# Reshaping a nanobody around an arginine of a winged helix protein

An arginine on one helix of the target offers a binder several things at once: a positive charge, hydrogen-bond donors and a long stem to lean against. It belongs to an ArnR1-like winged helix-turn-helix domain-containing protein from Metallosphaera tengchongensis, and the binder facing it is a nanobody. Every structure here is computed, and every gain, loss or tie is an estimate rather than a measurement.

Target sequence: MGQQKRNDIEIKVKLLESCKEGIKRTRLMYLSNLSYRTFCKYVDFLIDSGFITYEEKEYRITKKGQQYLRSAKEYLELKEKLKKLREEVS

Starting nanobody: EVQLVESGGGLVQPGGSLRLSCAASGFTISDYPMAWFRQAPGKEREFVAESDTDSDIIYGASVVGRFTMSRDDSKNTVYLQMNSLRAEDTAVYYCAAIKVPRGRKSTIYWGQGTLVTVSS

The two are predicted to dock like this:
């Protein structure tokens, strides 16, 4: 459960970071390192959620997307800290 | 109103080359990402190539280095140059236009397809 959610969030973070300064679709797909089908699924989700927009042939992160990106990065950092603590006490 | 018509498919020997064309009508290809897909018998439709502009092109792993996509905006046409063809390239090839609406998920406009058979 947590492992699949972590991978899902990591993909969203990568995509959102790539969209900070505007990016064309083929470039974003290349940087994502996702299959075509998976890429479309995540991008559609980010658009539907209001985290990115597509204007003038470029994807751009929104203010709502930046807020999500900040929270998602914090979540991933905390998960990494928890993993390290578990290793220390085992 | 939107139409994509593929042509140039046919029978070719392994190692051979073939050039596919896709003529668009009802819209201007410079406004959309354009793509090629293929579907072999009994398999799901597979991504082949996508172009945002003349220079921004991405290829599927199975065809990179062998296939070249190009666009001619003046003829409202996209092309797929297929070199070093193999039996596994046998498929119906589809041209596609990708509409990415503001605030909504993308939709794909498909052509009817053209058959490419690679066989000795």

Numbering runs sequentially along each chain, without an antibody scheme. The arginine is target Arg25, and it meets the binder's CDR1 and CDR2 loops. The binder's framework lies against target Tyr36 and Arg37, while CDR3 reaches Asp44, Tyr54 and Tyr59. Each variant is made from, and compared with, the best design so far, called the incumbent. Edits always refer to the binder.

## Around target Arg25

E50S replaces a CDR2 glutamate that forms a salt bridge with target Arg25, rests against Arg25 and Thr26, and hydrogen-bonds to Tyr36. The variant scores far below the incumbent. No reliable pose emerges, so its contacts cannot be read, but serine is uncharged and probably too short to take over these jobs.

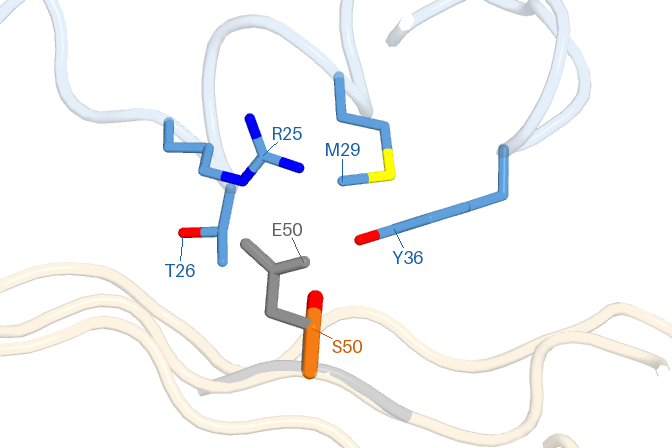
E50S laid onto the earlier design's pose, with the old side chain gray, the new one orange, and target Arg25, Thr26, Met29 and Tyr36 blue. Only one of the repeated predictions is pictured each time, with dashes for its possible hydrogen bonds; the text goes by what most predictions agree on, which may be fewer bonds.

E50L puts leucine in place of the same salt-bridging glutamate. It too lands far below the incumbent, without a dependable pose. Leucine has roughly the bulk of glutamate, which suggests that filling the space is not enough.

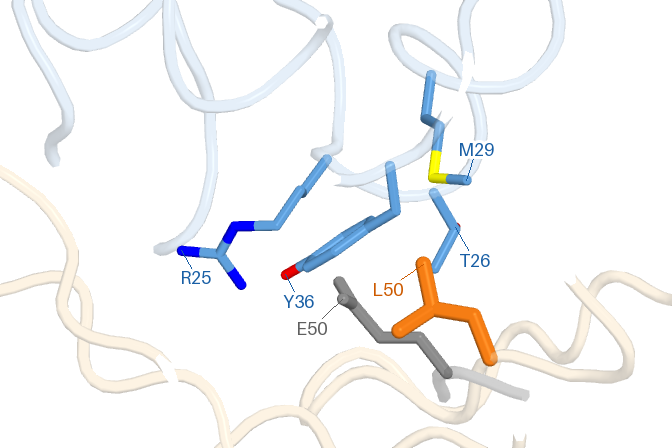
E50L beside target Arg25, Thr26, Met29 and Tyr36.

P33L changes the CDR1 proline that lies against target Arg25. The score falls far below the incumbent's, and the complex cannot be modelled with confidence. A branched side chain may fit poorly where the compact ring sat.

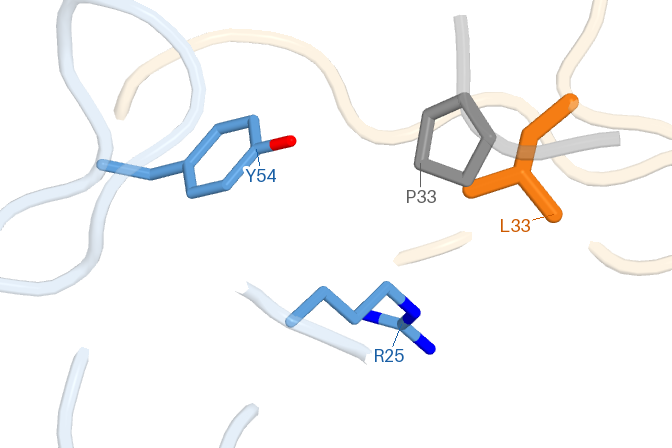
P33L with target Arg25 and Tyr54.

E50V exchanges Glu50, the partner of target Arg25, Thr26 and Tyr36, for valine. This variant scores far below the incumbent, and its placement is again uncertain. All three replacements remove the carboxylate, so the likeliest shared cause is that the arginine loses its countercharge.

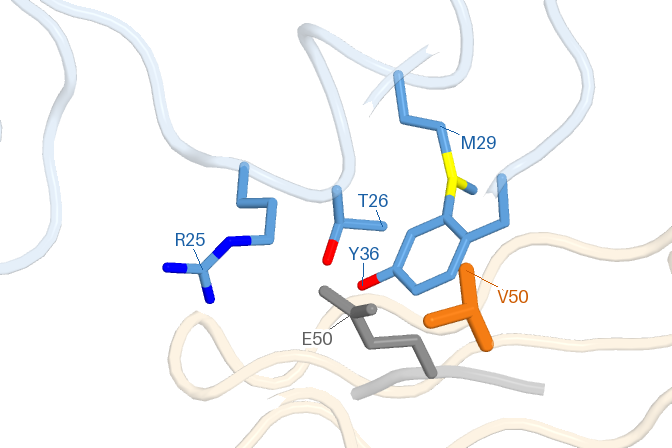
E50V near target Arg25, Thr26, Met29 and Tyr36.

I98W+S106N alters two CDR3 residues. Ile98 only grazes target Arg25 and Tyr36, while Ser106 hydrogen-bonds to target Asp44 through both backbone and side chain. Together the edits score far below the incumbent and yield no trustworthy pose. Tryptophan could crowd the interface or asparagine could upset the hydrogen bonds, and this variant cannot separate the two.

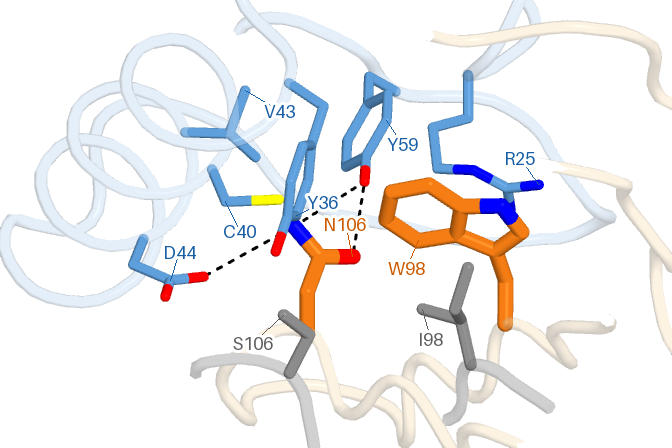
I98W+S106N among target Arg25, Tyr36, Cys40, Val43, Asp44 and Tyr59.

## Target Thr26, the strand tyrosines and the acidic helix

D56S changes a CDR2 aspartate that makes only faint contact with target Thr26. The variant scores above the incumbent and takes its place. Ser56 hydrogen-bonds to that threonine, and binder Asp54 settles against target Lys24, although binder Ser30 loses its backbone hydrogen bond to target Lys57. A small hydroxyl plausibly suits the neutral threonine better, and it also thins out the negative charge in an acidic loop.

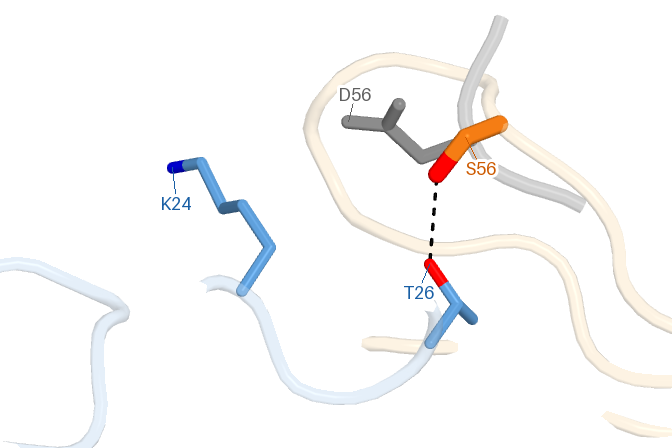
D56S next to target Lys24 and Thr26.

V100I adds one carbon to the CDR3 valine nestled against target Tyr54 and Tyr59. Its score is above the incumbent's, so the edit is kept. Ile100 touches the same two rings, while binder Glu50 slips away from target Thr26. With no new partner involved, the gain probably comes from fuller hydrophobic packing.

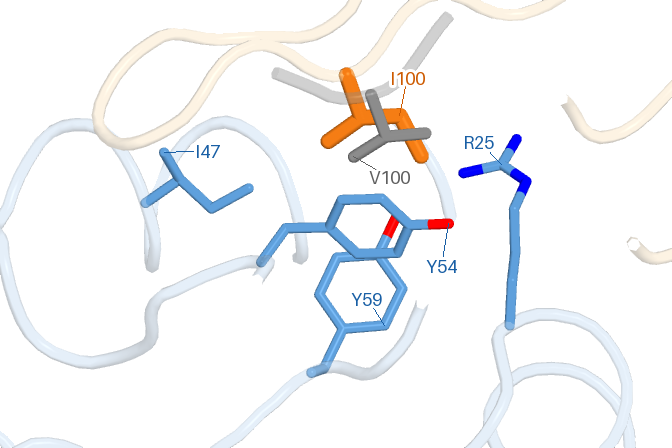
V100I with target Arg25, Ile47, Tyr54 and Tyr59.

K105R swaps the CDR3 lysine resting on target Asp44 for arginine. The result scores above the incumbent and is carried forward. Arg105 lies against target Asp44 and Asp48 and forms salt bridges with both. Binder Glu50 regains its contact with target Thr26, and binder Ser106 gives up its backbone bond to Asp44. The two aspartates are a helical turn apart, a spacing that arginine's broad charged head seems well suited to span.

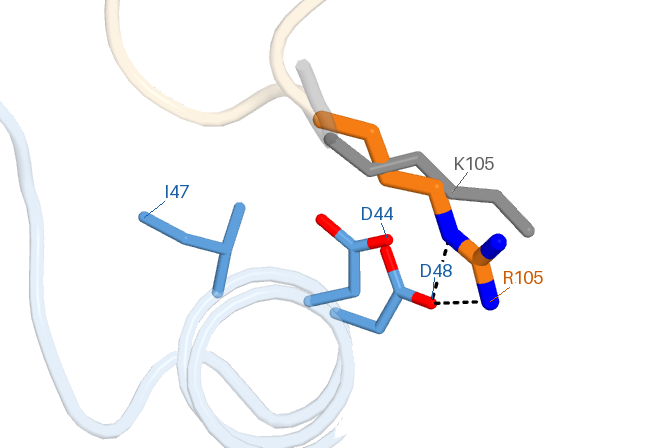
K105R facing target Asp44, Ile47 and Asp48.

## The CDR1 edge and the CDR3 loop

D31N neutralizes a CDR1 aspartate that forms a salt bridge with target Lys57 in the incumbent. The variant scores about level, and the incumbent stays. Asn31 merely brushes the lysine, and binder Thr53 loses a hydrogen bond to target Lys24. These polar contacts appear to be worth little, perhaps because water competes for them.

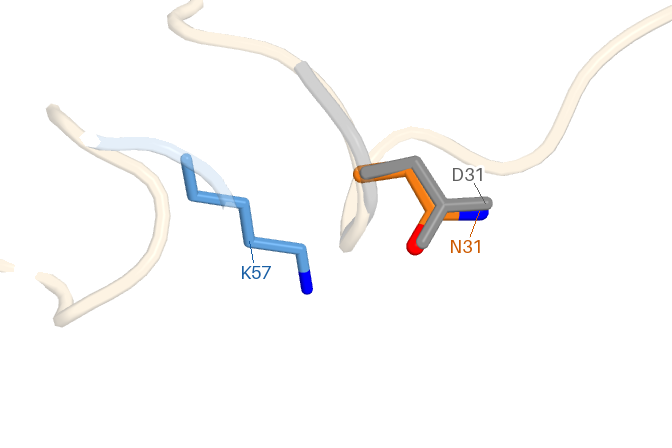
D31N beside target Lys57.

P101L replaces a CDR3 proline that has no lasting contact with the target. The score drops far below the incumbent's. Leucine finds no steady partner either, but contacts shift elsewhere. Binder Ile100, Gly103 and Arg104 pick up target Arg25, Tyr59 and Asp44, respectively, while binder Pro33 and Asp52 stop resting against Arg25 and the Asp31 salt bridge breaks. The proline may hold CDR3 in a shape on which the wider interface depends.

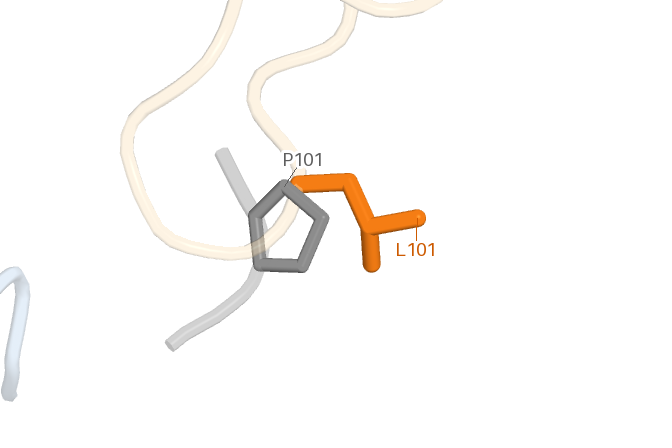
P101L, with no target residue near enough to be drawn.

D31N+R104K again removes the charge paired with target Lys57, and also changes a CDR3 arginine that skims target Ile47. The pair ties roughly with the incumbent and is not adopted. Asn31 and Lys104 touch their partners only lightly, and the bond from binder Thr53 to target Lys24 is lost as before. Since D31N alone behaves the same way, either basic residue seems acceptable at 104.

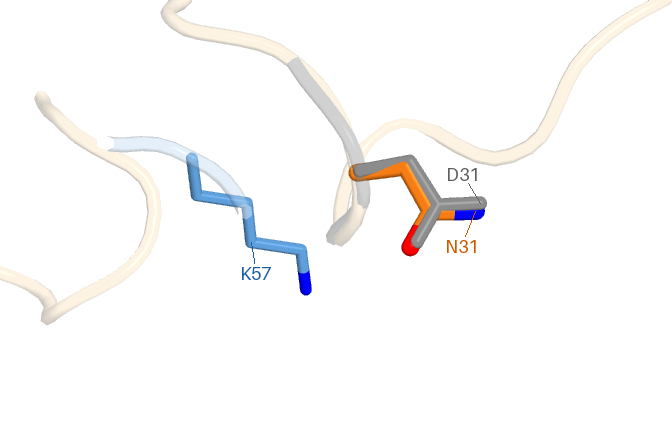
The D31N edit of this pair, with target Lys57.

R105M takes away the arginine that bridges target Asp44 and Asp48. This variant scores far below the incumbent. Met105 lies instead against target Arg25, Tyr36 and Cys40, with a backbone hydrogen bond to Asp44. CDR1 and CDR2 contacts also rearrange: binder Asp52, for example, trades its bond to the Arg25 backbone for a salt bridge. The new contacts evidently do not make up for the loss, which fits a need for positive charge opposite the aspartates.

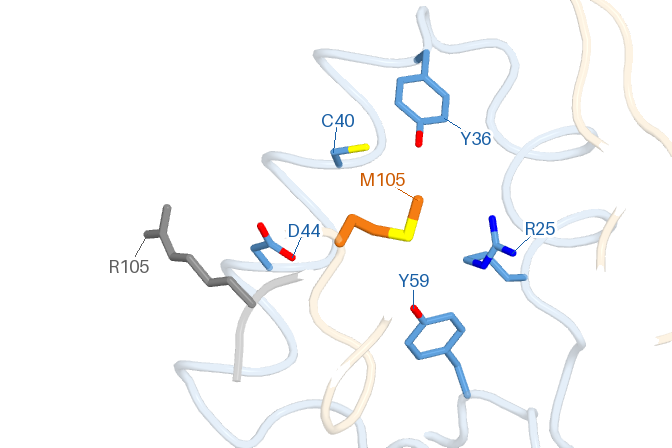
R105M, with the old binder laid onto the new pose, among target Arg25, Tyr36, Cys40, Asp44 and Tyr59.

R104K+I108Y changes two lightly engaged CDR3 residues, Arg104 beside target Ile47 and Ile108 beside target Tyr36. The variant scores above the incumbent and succeeds it, with both edits retained. Lys104 remains at the fringe of Ile47, whereas Tyr108 hydrogen-bonds to Tyr36. That bond is a plausible source of the gain, but I108Y is not tested alone, so the credit belongs to the pair.

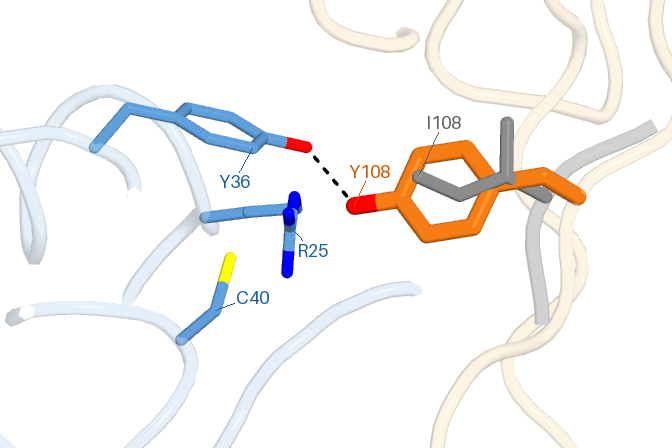
The I108Y edit with target Arg25, Tyr36 and Cys40.

## On and near the Arg25 and Thr26 helix

D52T replaces a CDR2 aspartate that sits against target Arg25 and Thr26, hydrogen-bonding to both backbones and to the threonine side chain. It scores far below the incumbent. Thr52 keeps contact and a hydrogen bond only with Thr26. Binder Ser56 now touches that threonine without bonding to it, and the Asp31 salt bridge is lost. A carboxylate can accept bonds from neighboring backbone NH groups at the start of a helix, a role that one hydroxyl probably cannot fill.

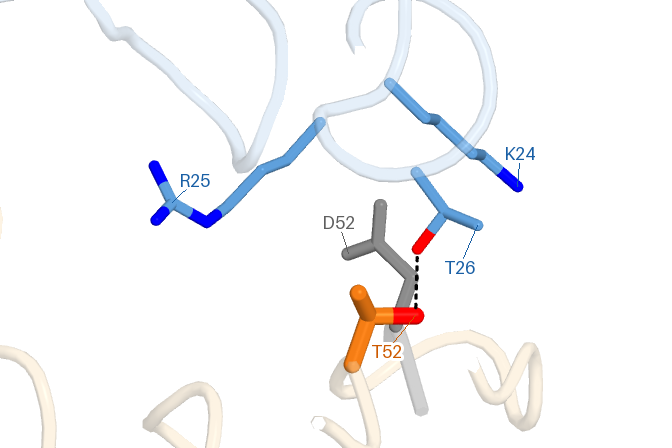
D52T against target Lys24, Arg25 and Thr26.

S106D puts an acid in place of a CDR3 serine that by now only brushes target Arg25 and Asp44. The variant comes in below the incumbent. Asp106 makes no stable contact, binder Arg105 no longer rests against Asp44, and binder Arg102 loses its salt bridge with target Glu55. Repulsion from Asp44 may be displacing the loop.

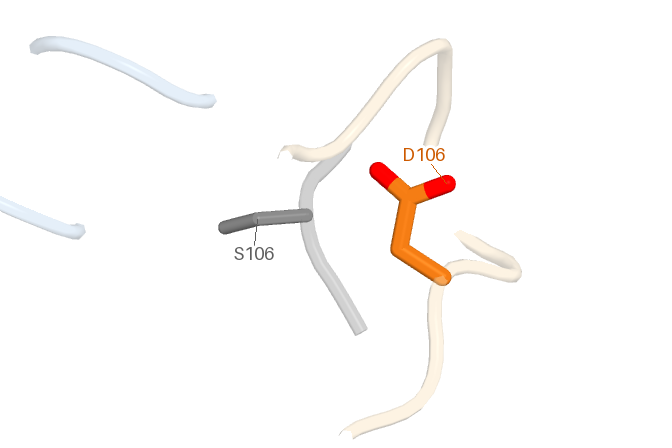
S106D, with the old binder laid onto the new pose and no target residue close enough to show.

I98Q changes a CDR3 isoleucine that now leans on target Arg25. Its score is below the incumbent's. Gln98 keeps that contact and adds a hydrogen bond to the arginine, but binder Pro33 loses touch with it. The new bond may not repay the cost of burying a polar group where a nonpolar one fitted.

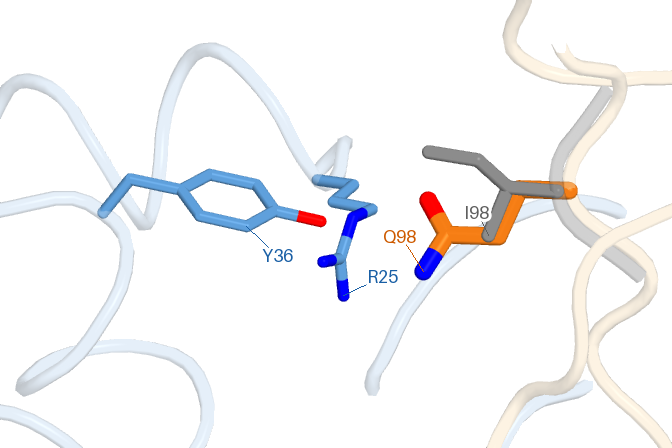
I98Q with target Arg25 and Tyr36.

P33K substitutes lysine for the proline next to target Arg25. The variant scores far below the incumbent. Lys33 touches Arg25 and hydrogen-bonds to target Tyr54, but binder Ile98 loses the arginine, Glu50 loses target Thr26, and the Asp31 salt bridge goes. A long, positive chain probably sits badly beside an arginine.

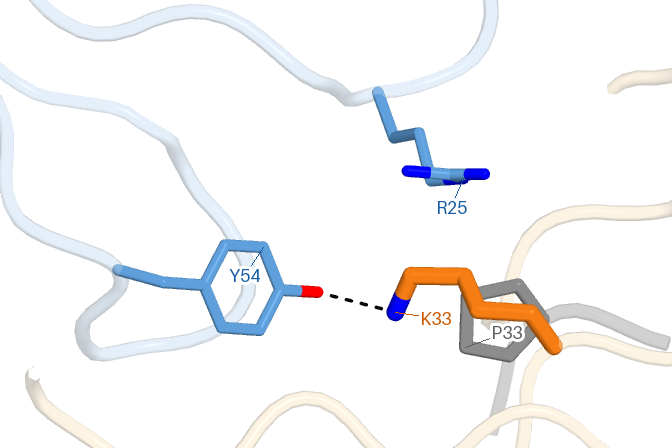
P33K near target Arg25 and Tyr54.

P33H+K104R changes that same proline against target Arg25 and restores arginine at 104, where lysine grazes target Ile47. The score is about even with the incumbent's, so neither edit is kept. His33 rests against Arg25 and hydrogen-bonds to target Tyr54, while Arg104 stays peripheral. Binder Arg102 gains a backbone bond with Tyr54, but Asp52 loses its bond to the Arg25 backbone and Asp31 its salt bridge. A flat, largely neutral ring may fit where leucine and lysine do not, though the second edit clouds the comparison.

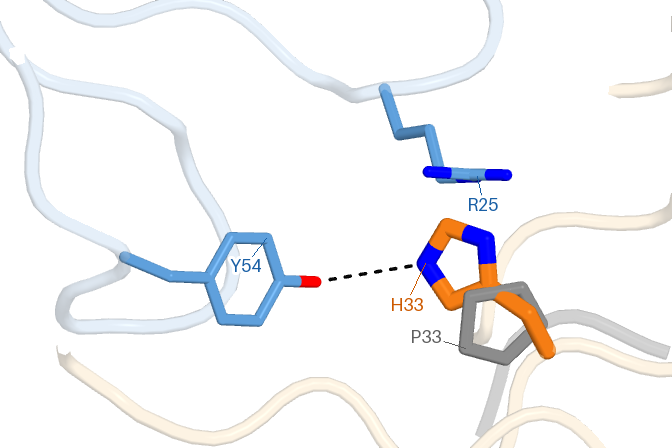
The P33H edit with target Arg25 and Tyr54.

## What the target wants

The best design carries D56S+V100I+R104K+K105R+I108Y. It scores far above the starting nanobody, and its interface is predicted with confidence.

Final nanobody: EVQLVESGGGLVQPGGSLRLSCAASGFTISDYPMAWFRQAPGKEREFVAESDTDSSIIYGASVVGRFTMSRDDSKNTVYLQMNSLRAEDTAVYYCAAIKIPRGKRSTYYWGQGTLVTVSS

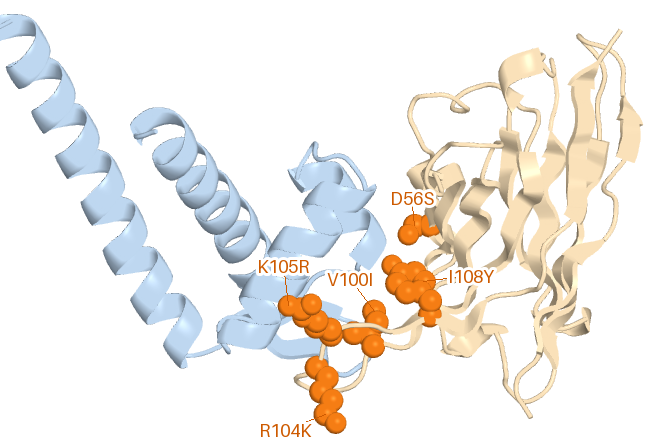
The whole final complex, with the target pale blue, the binder pale orange and the side chains changed from the start as orange spheres.

The predictions favor two binder acids at target Arg25 and Thr26: Glu50 for the arginine's charge and Asp52 for the backbone. Around them they favor a compact ring at binder position 33, nonpolar isoleucine at 98 and a small hydroxyl at 56. Binder Phe37 and Phe47 against target Tyr36, Glu44 paired with target Arg37, and Ile58 against target Met29 and Tyr30 persist in the model, but their importance is untested.

In CDR3, the predictions favor isoleucine at 100 against the target's strand tyrosines, proline at 101, and arginine at 105 opposite target Asp44 and Asp48. Tyrosine at 108, bonded to target Tyr36, is supported as part of a pair. Positions 31 and 104 appear to tolerate conservative changes.

The changes to avoid are removing the charge at binder positions 50, 52 or 105, placing leucine or lysine at 33, adding an acid at 106, and swapping Pro101 for leucine. An extra hydrogen bond is not enough to raise predicted affinity when it disturbs the packing around target Arg25.